# Side-chain changes in a minibinder against UPF0102 protein CO179_05015

A tryptophan sits on a helix of UPF0102 protein CO179_05015, from Katanobacteria, one turn from a histidine. This helix, a nearby strand and adjoining loops formed the site for a 92-residue minibinder. All structures and binding outcomes here were computed, with no affinity measurements behind them.

Target, possibly one domain of the protein: MEDRMQVGAWGEHRATTYLVENGFTILARNWRFKNRHEIDIVATKDDELVAIEVKTHAYPQETMPFEQVTKSKSRQITQALEIFAKEHNAHNMPLRIDVISIIRHPFSLEYFKSADFTL

Starting binder: MLSLEEQLKNINKKGMEEVAKEIKEKYPFVEVEESFTPFQDGTIIIGLFVFLGDEVLVNLEGVAPADKSDEEIMKKLKEKAEKIIEEYLKNQ

Co-folded model of the target and the binder:
């Protein structure tokens, strides 16, 4: 079990490295509220509060090349991010959901800004 | 001029980069990746990953304060990583 989850942990570390290199400030990782609301990464850039969903694969997938969250997942993440914003005195910041998709072999990282259906 | 906090962060980052380099020198058949993630609250999450092909042999995290050097966390992470690699090699 731990070994199978290790690629995901690596992916989250690579995602945070990418975000910091691109001017984001990391506020939280694997944030949870009442086990009903989960956000992989919460960060800020340009006065926006951003939830980043990280998708990690060991190898290229024959799935859709564009990564998005579903409408239902987007709603859940937005609700979680609103709670985060309230608890962290950031309720006036615009909210955004982004996706980072990572493949280990060969290494690739794609960033999808505003990759939700709630905007 | 860098602030004291930034100078200490750079020292810790260099220390972790040196740990990764030492592991790669001792075990040249692995890939080693480190990560150094500063958070807004000043804590730094250090990741150390050792790979053999697509297999993750080592997945370790350490927490370093932003306001002091912590050589012991670097030494501990290195020792843990080497123990894991050696145990893997014994079971080949």
């Amino acid at each position: 079990m731990e070994d199978r989850m290790q690629v995901g942990a690596w992916g989250e570390h690579r995602a945070t490295t990418y975000l910091v290199e691109n001017g984001f400030t990391i506020l939280a990782r694997n944030w949870r509220f009442k086990n009903r609301h989960e956000i992989d990464i919460v960060a800020t850039k340009d006065d926006e509060l951003v939830a980043i969903e990280v998708k990690t694969h060991a190898y290229p997938q024959e799935t859709m090349p564009f990564e998005q969250v579903t409408k239902s997942k987007s709603r859940q993440i937005t609700q979680a991010l609103e709670i985060f914003a309230k608890e962290h005195n950031a309720h006036n910041m615009p909210l955004r959901i982004d996706v980072i998709s990572i493949i280990r072999h060969p290494f690739s990282l794609e960033y999808f800004k505003s990759a939700d259906f709630t905007l | 001029m860098l602030s004291l906090e930034e100078q200490l962060k750079n020292i810790n980052k260099k220390g972790m980069e040196e740990v990764a380099k030492e592991i790669k020198e001792k075990y040249p058949f692995v890939e080693v990746e480190e990560s150094f993630t500063p958070f807004q609250d000043g804590t730094i999450i250090i990741g150390l990953f050792v790979f053999l092909g697509d297999e993750v042999l080592v997945n370790l995290e350490g927490v370093a304060p932003a306001d002091k050097s912590d050589e012991e966390i670097m030494k501990k992470l290195k020792e843990k990583a080497e123990k894991i690699i050696e145990e893997y090699l014994k079971n080949q």

Mutations always refer to the binder. Each candidate was made from and compared with the parent, the best design up to that point.

## F49M/F51I

Both phenylalanines lay on the binder's second strand. F49 packed against target A9, W10 and H13, and F51 against target W10 and R104. The candidate scored far below the parent, with no reliable bound arrangement. Aliphatic side chains may have covered the tryptophan less well than flat rings, although neither mutation was isolated.

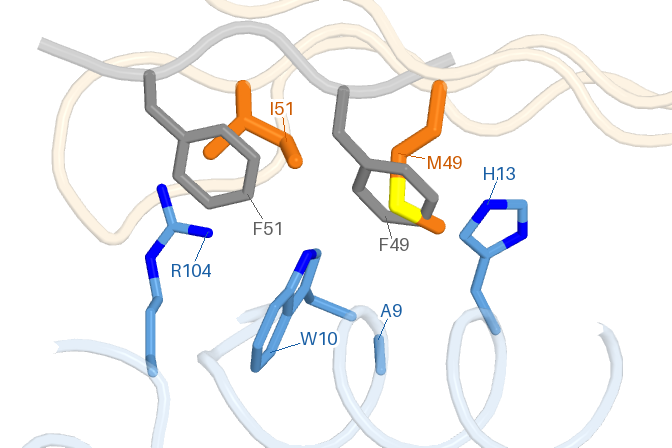
F49M/F51I beside target A9, W10, H13 and R104, with old side chains gray, new ones orange and target residues blue. Only one of the repeated predictions is pictured each time, with dashes for its possible hydrogen bonds; the text counts only contacts that most of the models share.

## F49H

Histidine alone replaced the ring resting on target A9, W10 and H13. This was a much poorer predicted binder, and its placement was uncertain. Keeping a ring was not enough; imidazole may have lost nonpolar contact without supplying a suitable hydrogen bond in return.

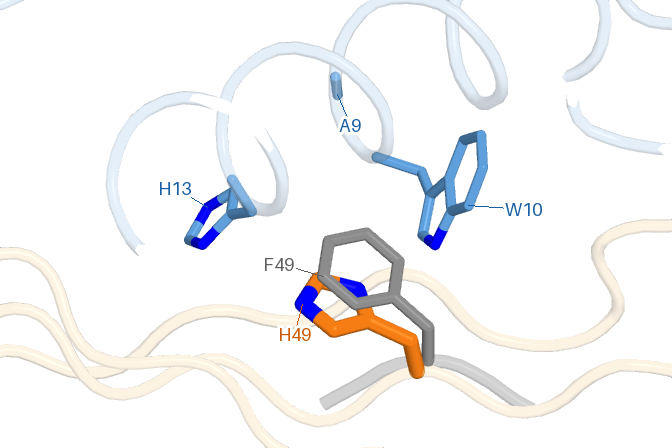
F49H laid onto the parent's pose, with target A9, W10 and H13.

## F49K/F51T

Lysine and threonine replaced the two rings that shared target W10. The candidate fell far below the parent and yielded no dependable complex. Lost packing, or a positive charge near target H13, could have been responsible.

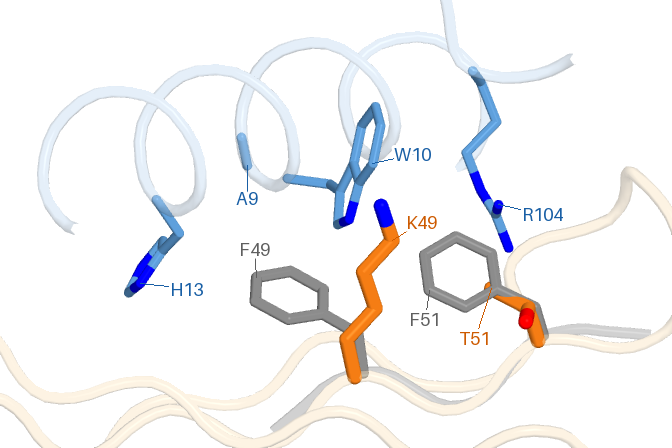
F49K/F51T laid onto the parent's pose, with target A9, W10, H13 and R104.

## E61Q

E61, on the binder's third strand, packed against and hydrogen-bonded to target H13 and formed a salt bridge with target R29. Glutamine gave a far poorer predicted binder that could not be placed with confidence. Since the amide has nearly the same shape, the negative charge probably mattered.

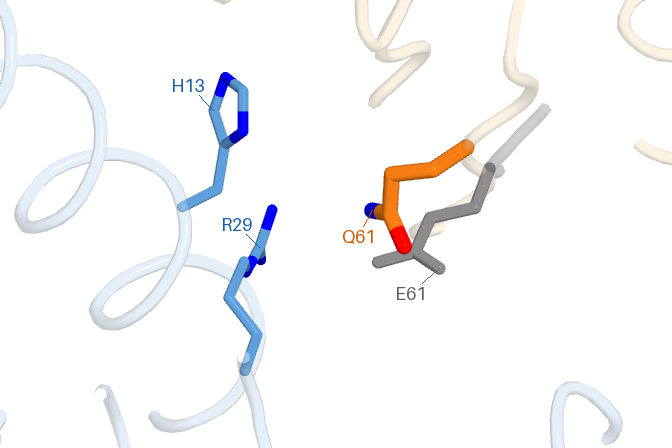
E61Q with target H13 and R29.

## E33V/E61V

E33, on the first strand, hydrogen-bonded to target W10 and paired with target R14, while E61 engaged target H13 and R29. The double valine candidate scored far below the parent, without a credible binding mode. Valine suits strands but cannot form either salt bridge, a likely cost.

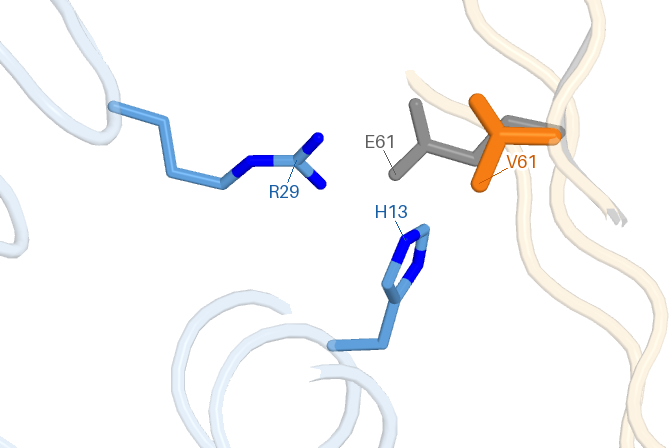
E61V laid onto the parent's pose, with target H13 and R29.

## F39W/F51V

F39, on the first strand, lay across target I26, L27, A28 and R29, and F51 covered target W10 and R104. The result was a much poorer predicted binder of uncertain orientation. Crowding at 39 and lost coverage at 51 were both plausible causes.

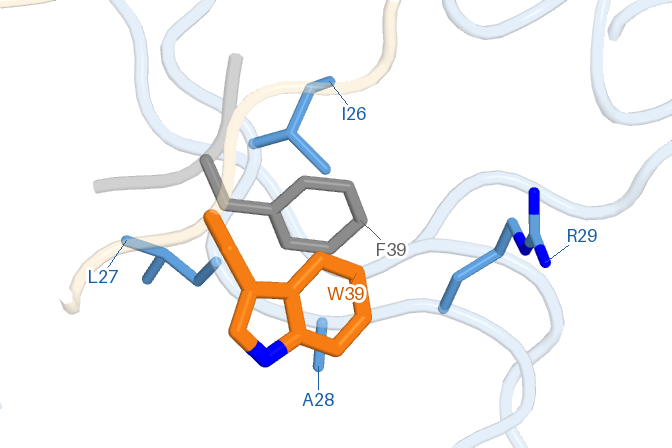
F39W laid onto the parent's pose, with target I26, L27, A28 and R29.

## I45V/I46F

These second-strand isoleucines were peripheral: both grazed target H13, and I45 also grazed target R29. The candidate scored about level with the parent, which was retained. The new residues made the same marginal contacts, perhaps explaining the tolerance, though binder P38 lost its packing on target V20 and binder F39 on target L27.

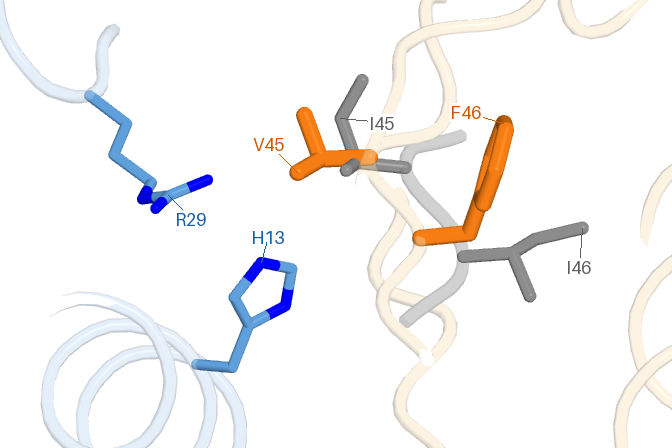
I45V/I46F with target H13 and R29.

## F39L/N59T

F39 spanned target I26 through R29, whereas N59, on the third strand, only brushed target Q6 and A9. This candidate was a better predicted binder and became the parent.

L39 packed only on target I26, and T59 lay loosely near target M1, E2, D3, Q6 and A9. Binder V56 gained packing on target V7, while P38 lost target V20. These contacts did not clearly explain the gain, and neither mutation could be credited alone.

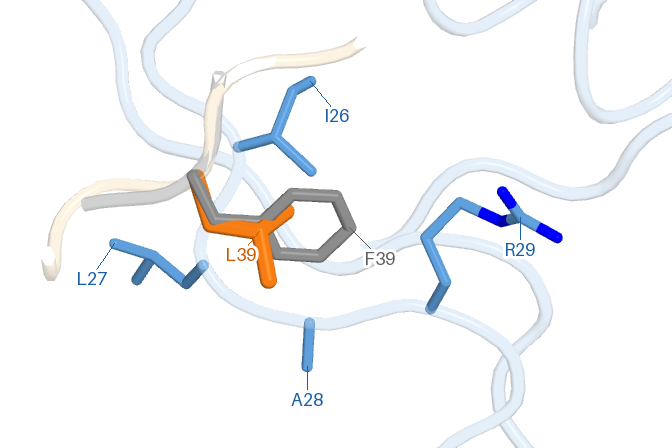
F39L with target I26, L27, A28 and R29.

## E61I

In the new parent's model, E61 made only glancing contact with target H13 and R29. The isoleucine candidate scored far below the parent and had no trustworthy pose. Together with E61Q, this suggested that the carboxylate mattered even when modelled contact was slight.

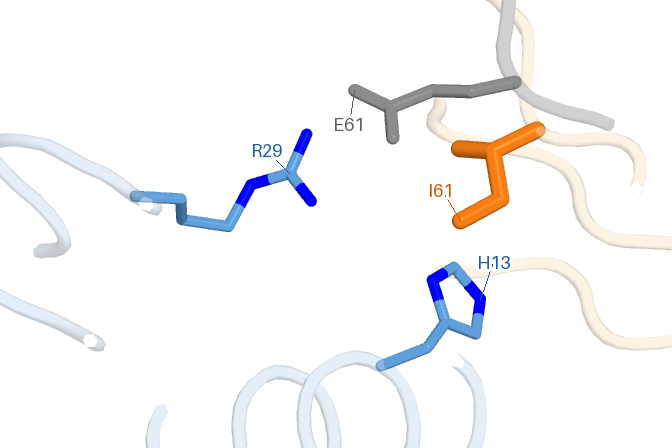
E61I with target H13 and R29.

## F49D

Aspartate replaced the phenylalanine packed on target A9, W10 and H13. The candidate scored above the parent and was carried forward.

The binder shifted, and D49 packed on target W10 and H13 while hydrogen-bonding to H13. Binder P38 regained target V20, and D54 gained a backbone hydrogen bond with target R104 and packing on target H105. Binder E31 lost its salt bridge to target R104, and E33 lost both its salt bridge to target R14 and its packing on W10. A short acid may have partnered the histidine in a way that methionine, histidine and lysine could not, although those were tested in an earlier parent.

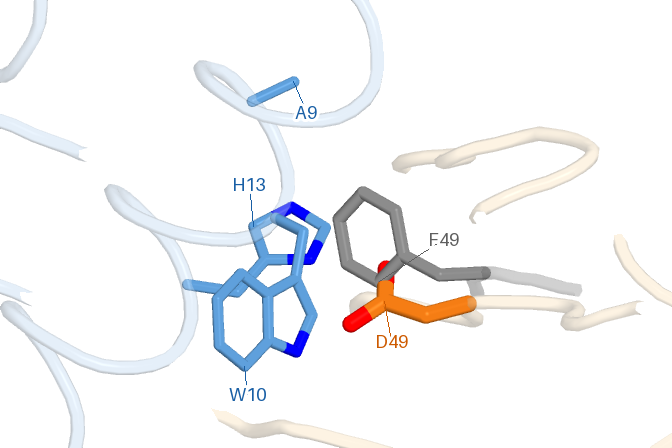
F49D with target A9, W10 and H13.

## E55R/T59S

On the third strand, E55 scarcely reached target M1. T59 by now made backbone and side-chain hydrogen bonds with target Q6 and packed on target A9 and W10. The pair produced a better predicted binder, which became the parent.

R55 packed on target E2. S59 kept the backbone bond to Q6 and the packing, and added hydrogen bonds to target H13 and the backbone of target W10. Binder V56 gained a backbone bond with target E2 and packing on W10, while binder E33 lost its bond to W10 and E61 its packing on H13. A positive charge near the acidic N-terminus and a smaller hydroxyl residue against the helix may both have helped.

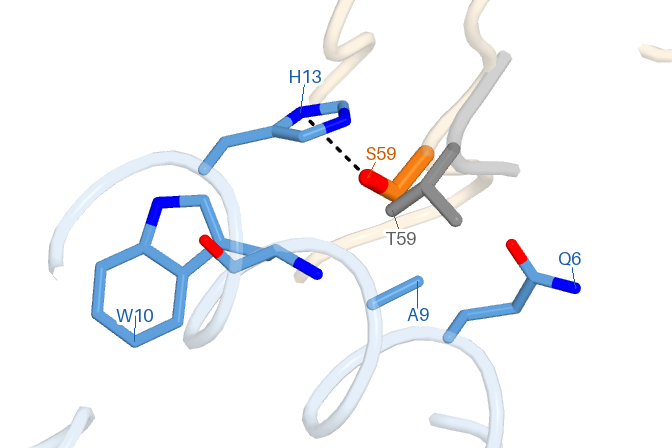
T59S with target Q6, A9, W10 and H13.

## E33R

E33 now had only a faint contact with target R14. Arginine here made a far poorer predicted binder, with no well-defined complex. Repulsion from R14 was possible, as was the loss of a longer-range attraction.

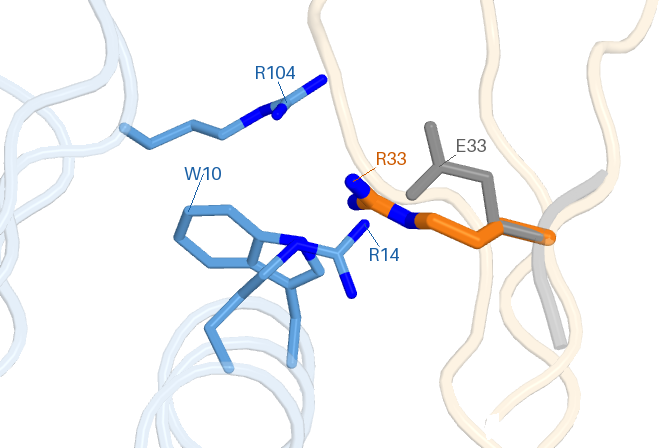
E33R laid onto the parent's pose, with target W10, R14 and R104.

## L4P/L39D

L4, in the binder's first helix, grazed target F24, and L39 packed on target I26. The candidate scored far below the parent and could not be positioned reliably. Proline may have disturbed the helix, or aspartate may have been ill suited to the nonpolar I26.

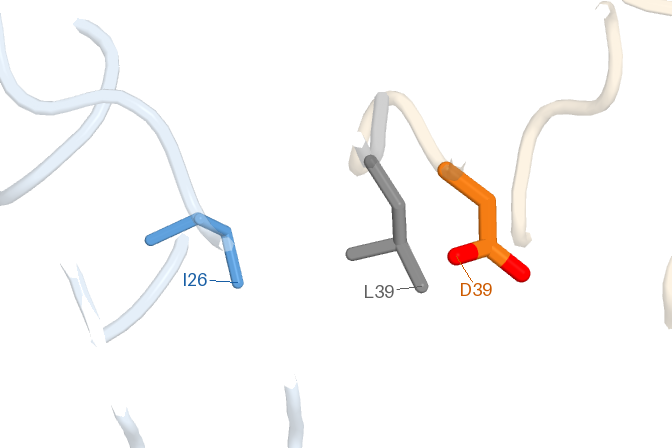
L39D with target I26.

## V56E/S59D

V56 made a backbone hydrogen bond with target E2 and packed on target Q6, V7 and W10. S59 packed on target A9 and W10 and hydrogen-bonded to Q6, W10 and H13. The two acids gave a much poorer predicted binder with no convincing pose. Burying charges against the helix, close to binder D49, was probably costly.

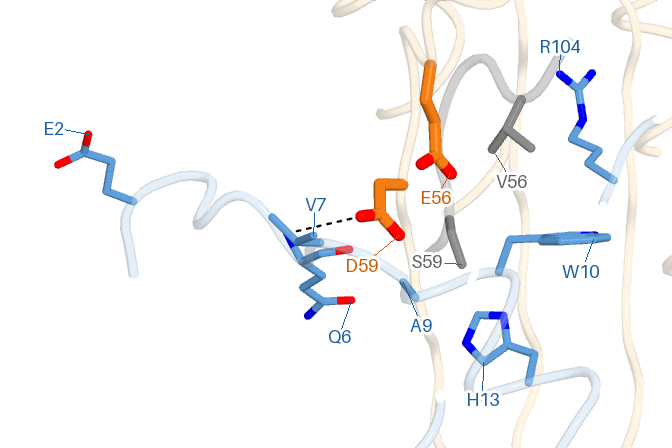
V56E/S59D with target E2, Q6, V7, A9, W10, H13 and R104.

## R55N/S59L

R55 rested on target E2, and S59 nestled against target Q6, A9, W10 and H13. This candidate landed far below the parent, its binding mode unresolved. Leucine lacks the hydroxyl and may have been too bulky, while asparagine gave up the charge and reach of arginine.

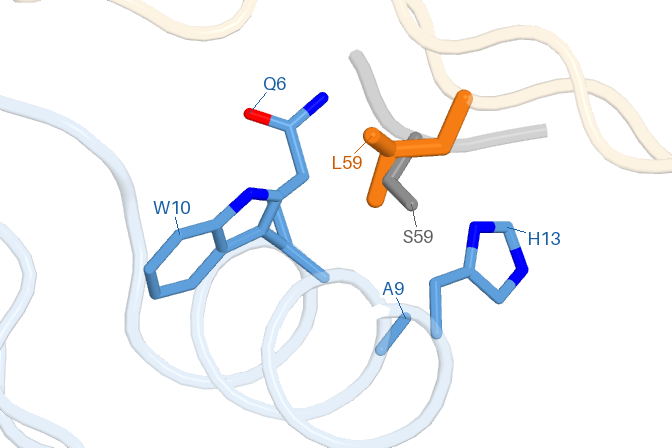
S59L with target Q6, A9, W10 and H13.

## R55K

Lysine replaced the arginine packed on target E2, conserving the charge. The candidate was a poorer predicted binder. K55 only skimmed target M1, E2 and D3. Binder S59 lost its hydrogen bond to target H13 but gained packing on target Q6, and binder D54 gained a backbone bond with target H105. Arginine's broad guanidinium group therefore seemed to offer more than charge.

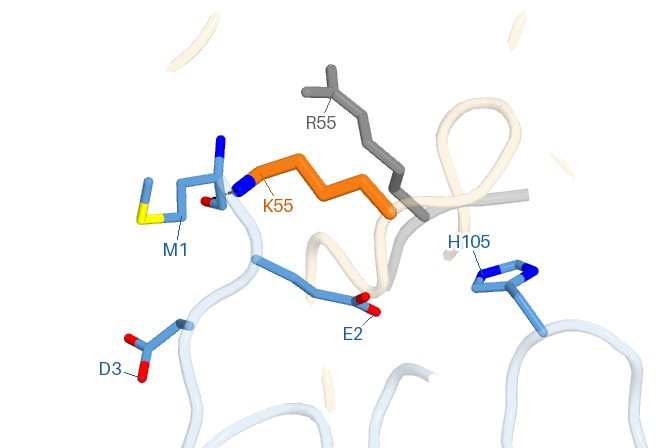
R55K with target M1, E2, D3 and H105.

## E33Q

Glutamine replaced the glutamate lying at the edge of contact with target R14. The candidate scored far below the parent and lacked a dependable pose. Because neutralizing the charge was harmful, as reversing it had been, the acid itself appeared important. The sparse direct contact did not explain so large an effect.

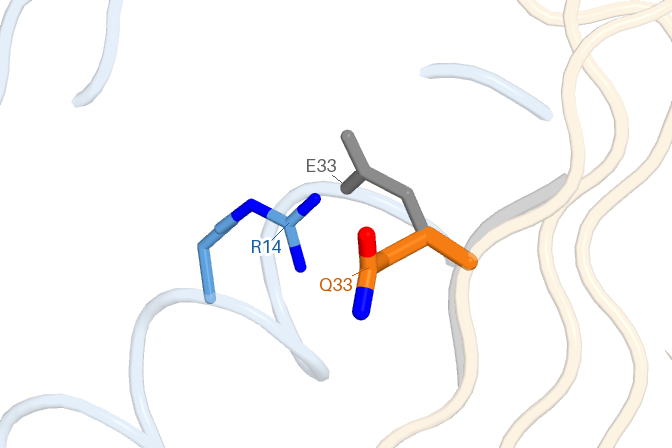
E33Q laid onto the parent's pose, with target R14.

## L57D/S59T

L57, on the third strand, lightly touched target Q6, while S59 engaged target Q6, A9, W10 and H13. The candidate was a far poorer predicted binder whose placement remained uncertain. Threonine had been accommodated at 59 in earlier parents, so suspicion fell on the new charge at 57, although that mutation was not tested alone.

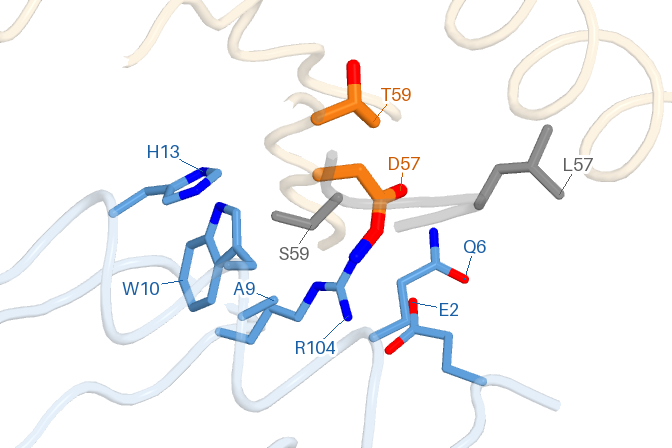
L57D/S59T with target E2, Q6, A9, W10, H13 and R104.

## The final design and the preferences of the site

The best design was the E55R/T59S candidate, which differed from the start by F39L/F49D/E55R/N59S. It was a far better predicted binder than the starting design, with a confidently modelled interface.

Final binder: MLSLEEQLKNINKKGMEEVAKEIKEKYPFVEVEESFTPLQDGTIIIGLDVFLGDRVLVSLEGVAPADKSDEEIMKKLKEKAEKIIEEYLKNQ

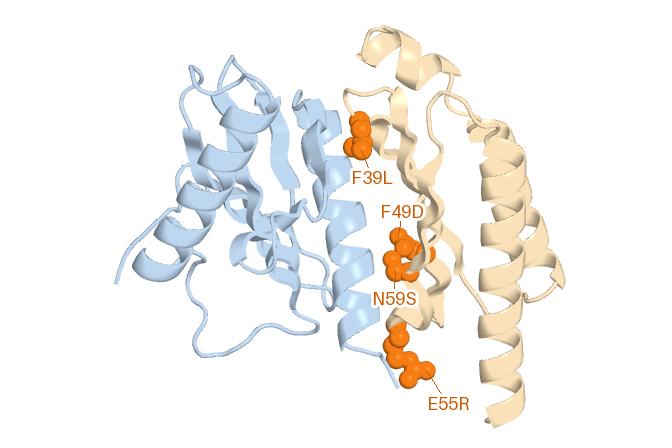
The final complex, with the target pale blue, the binder pale orange and side chains that differ from the start as orange spheres.

The predictions favored polar partners around target H13, which hydrogen-bonded to binder D49, S59 and E61. This meant a short acid at 49, a small hydroxyl residue at 59, and glutamate at 61, which also paired with target R29. Binder F51 and V56 supplied nonpolar packing on target W10, though neither was mutated alone. Arginine was preferred to lysine at 55, beside target E2, and glutamate was favored at 33 despite little direct contact.

At the other end of the site, binder L39 offered a nonpolar side chain to target I26, and binder Q40 made a backbone hydrogen bond with the same residue. Binder T37 hydrogen-bonded to target T16, and binder P38 packed on target V20.

The predictions argued most directly against removing the acids at 33 and 61 or placing histidine at 49. With less certainty, because the mutations came in pairs, they also disfavored losing the ring at 51, acids at 39, 56, 57 or 59, proline at 4, and bulky replacements such as tryptophan at 39 or leucine at 59.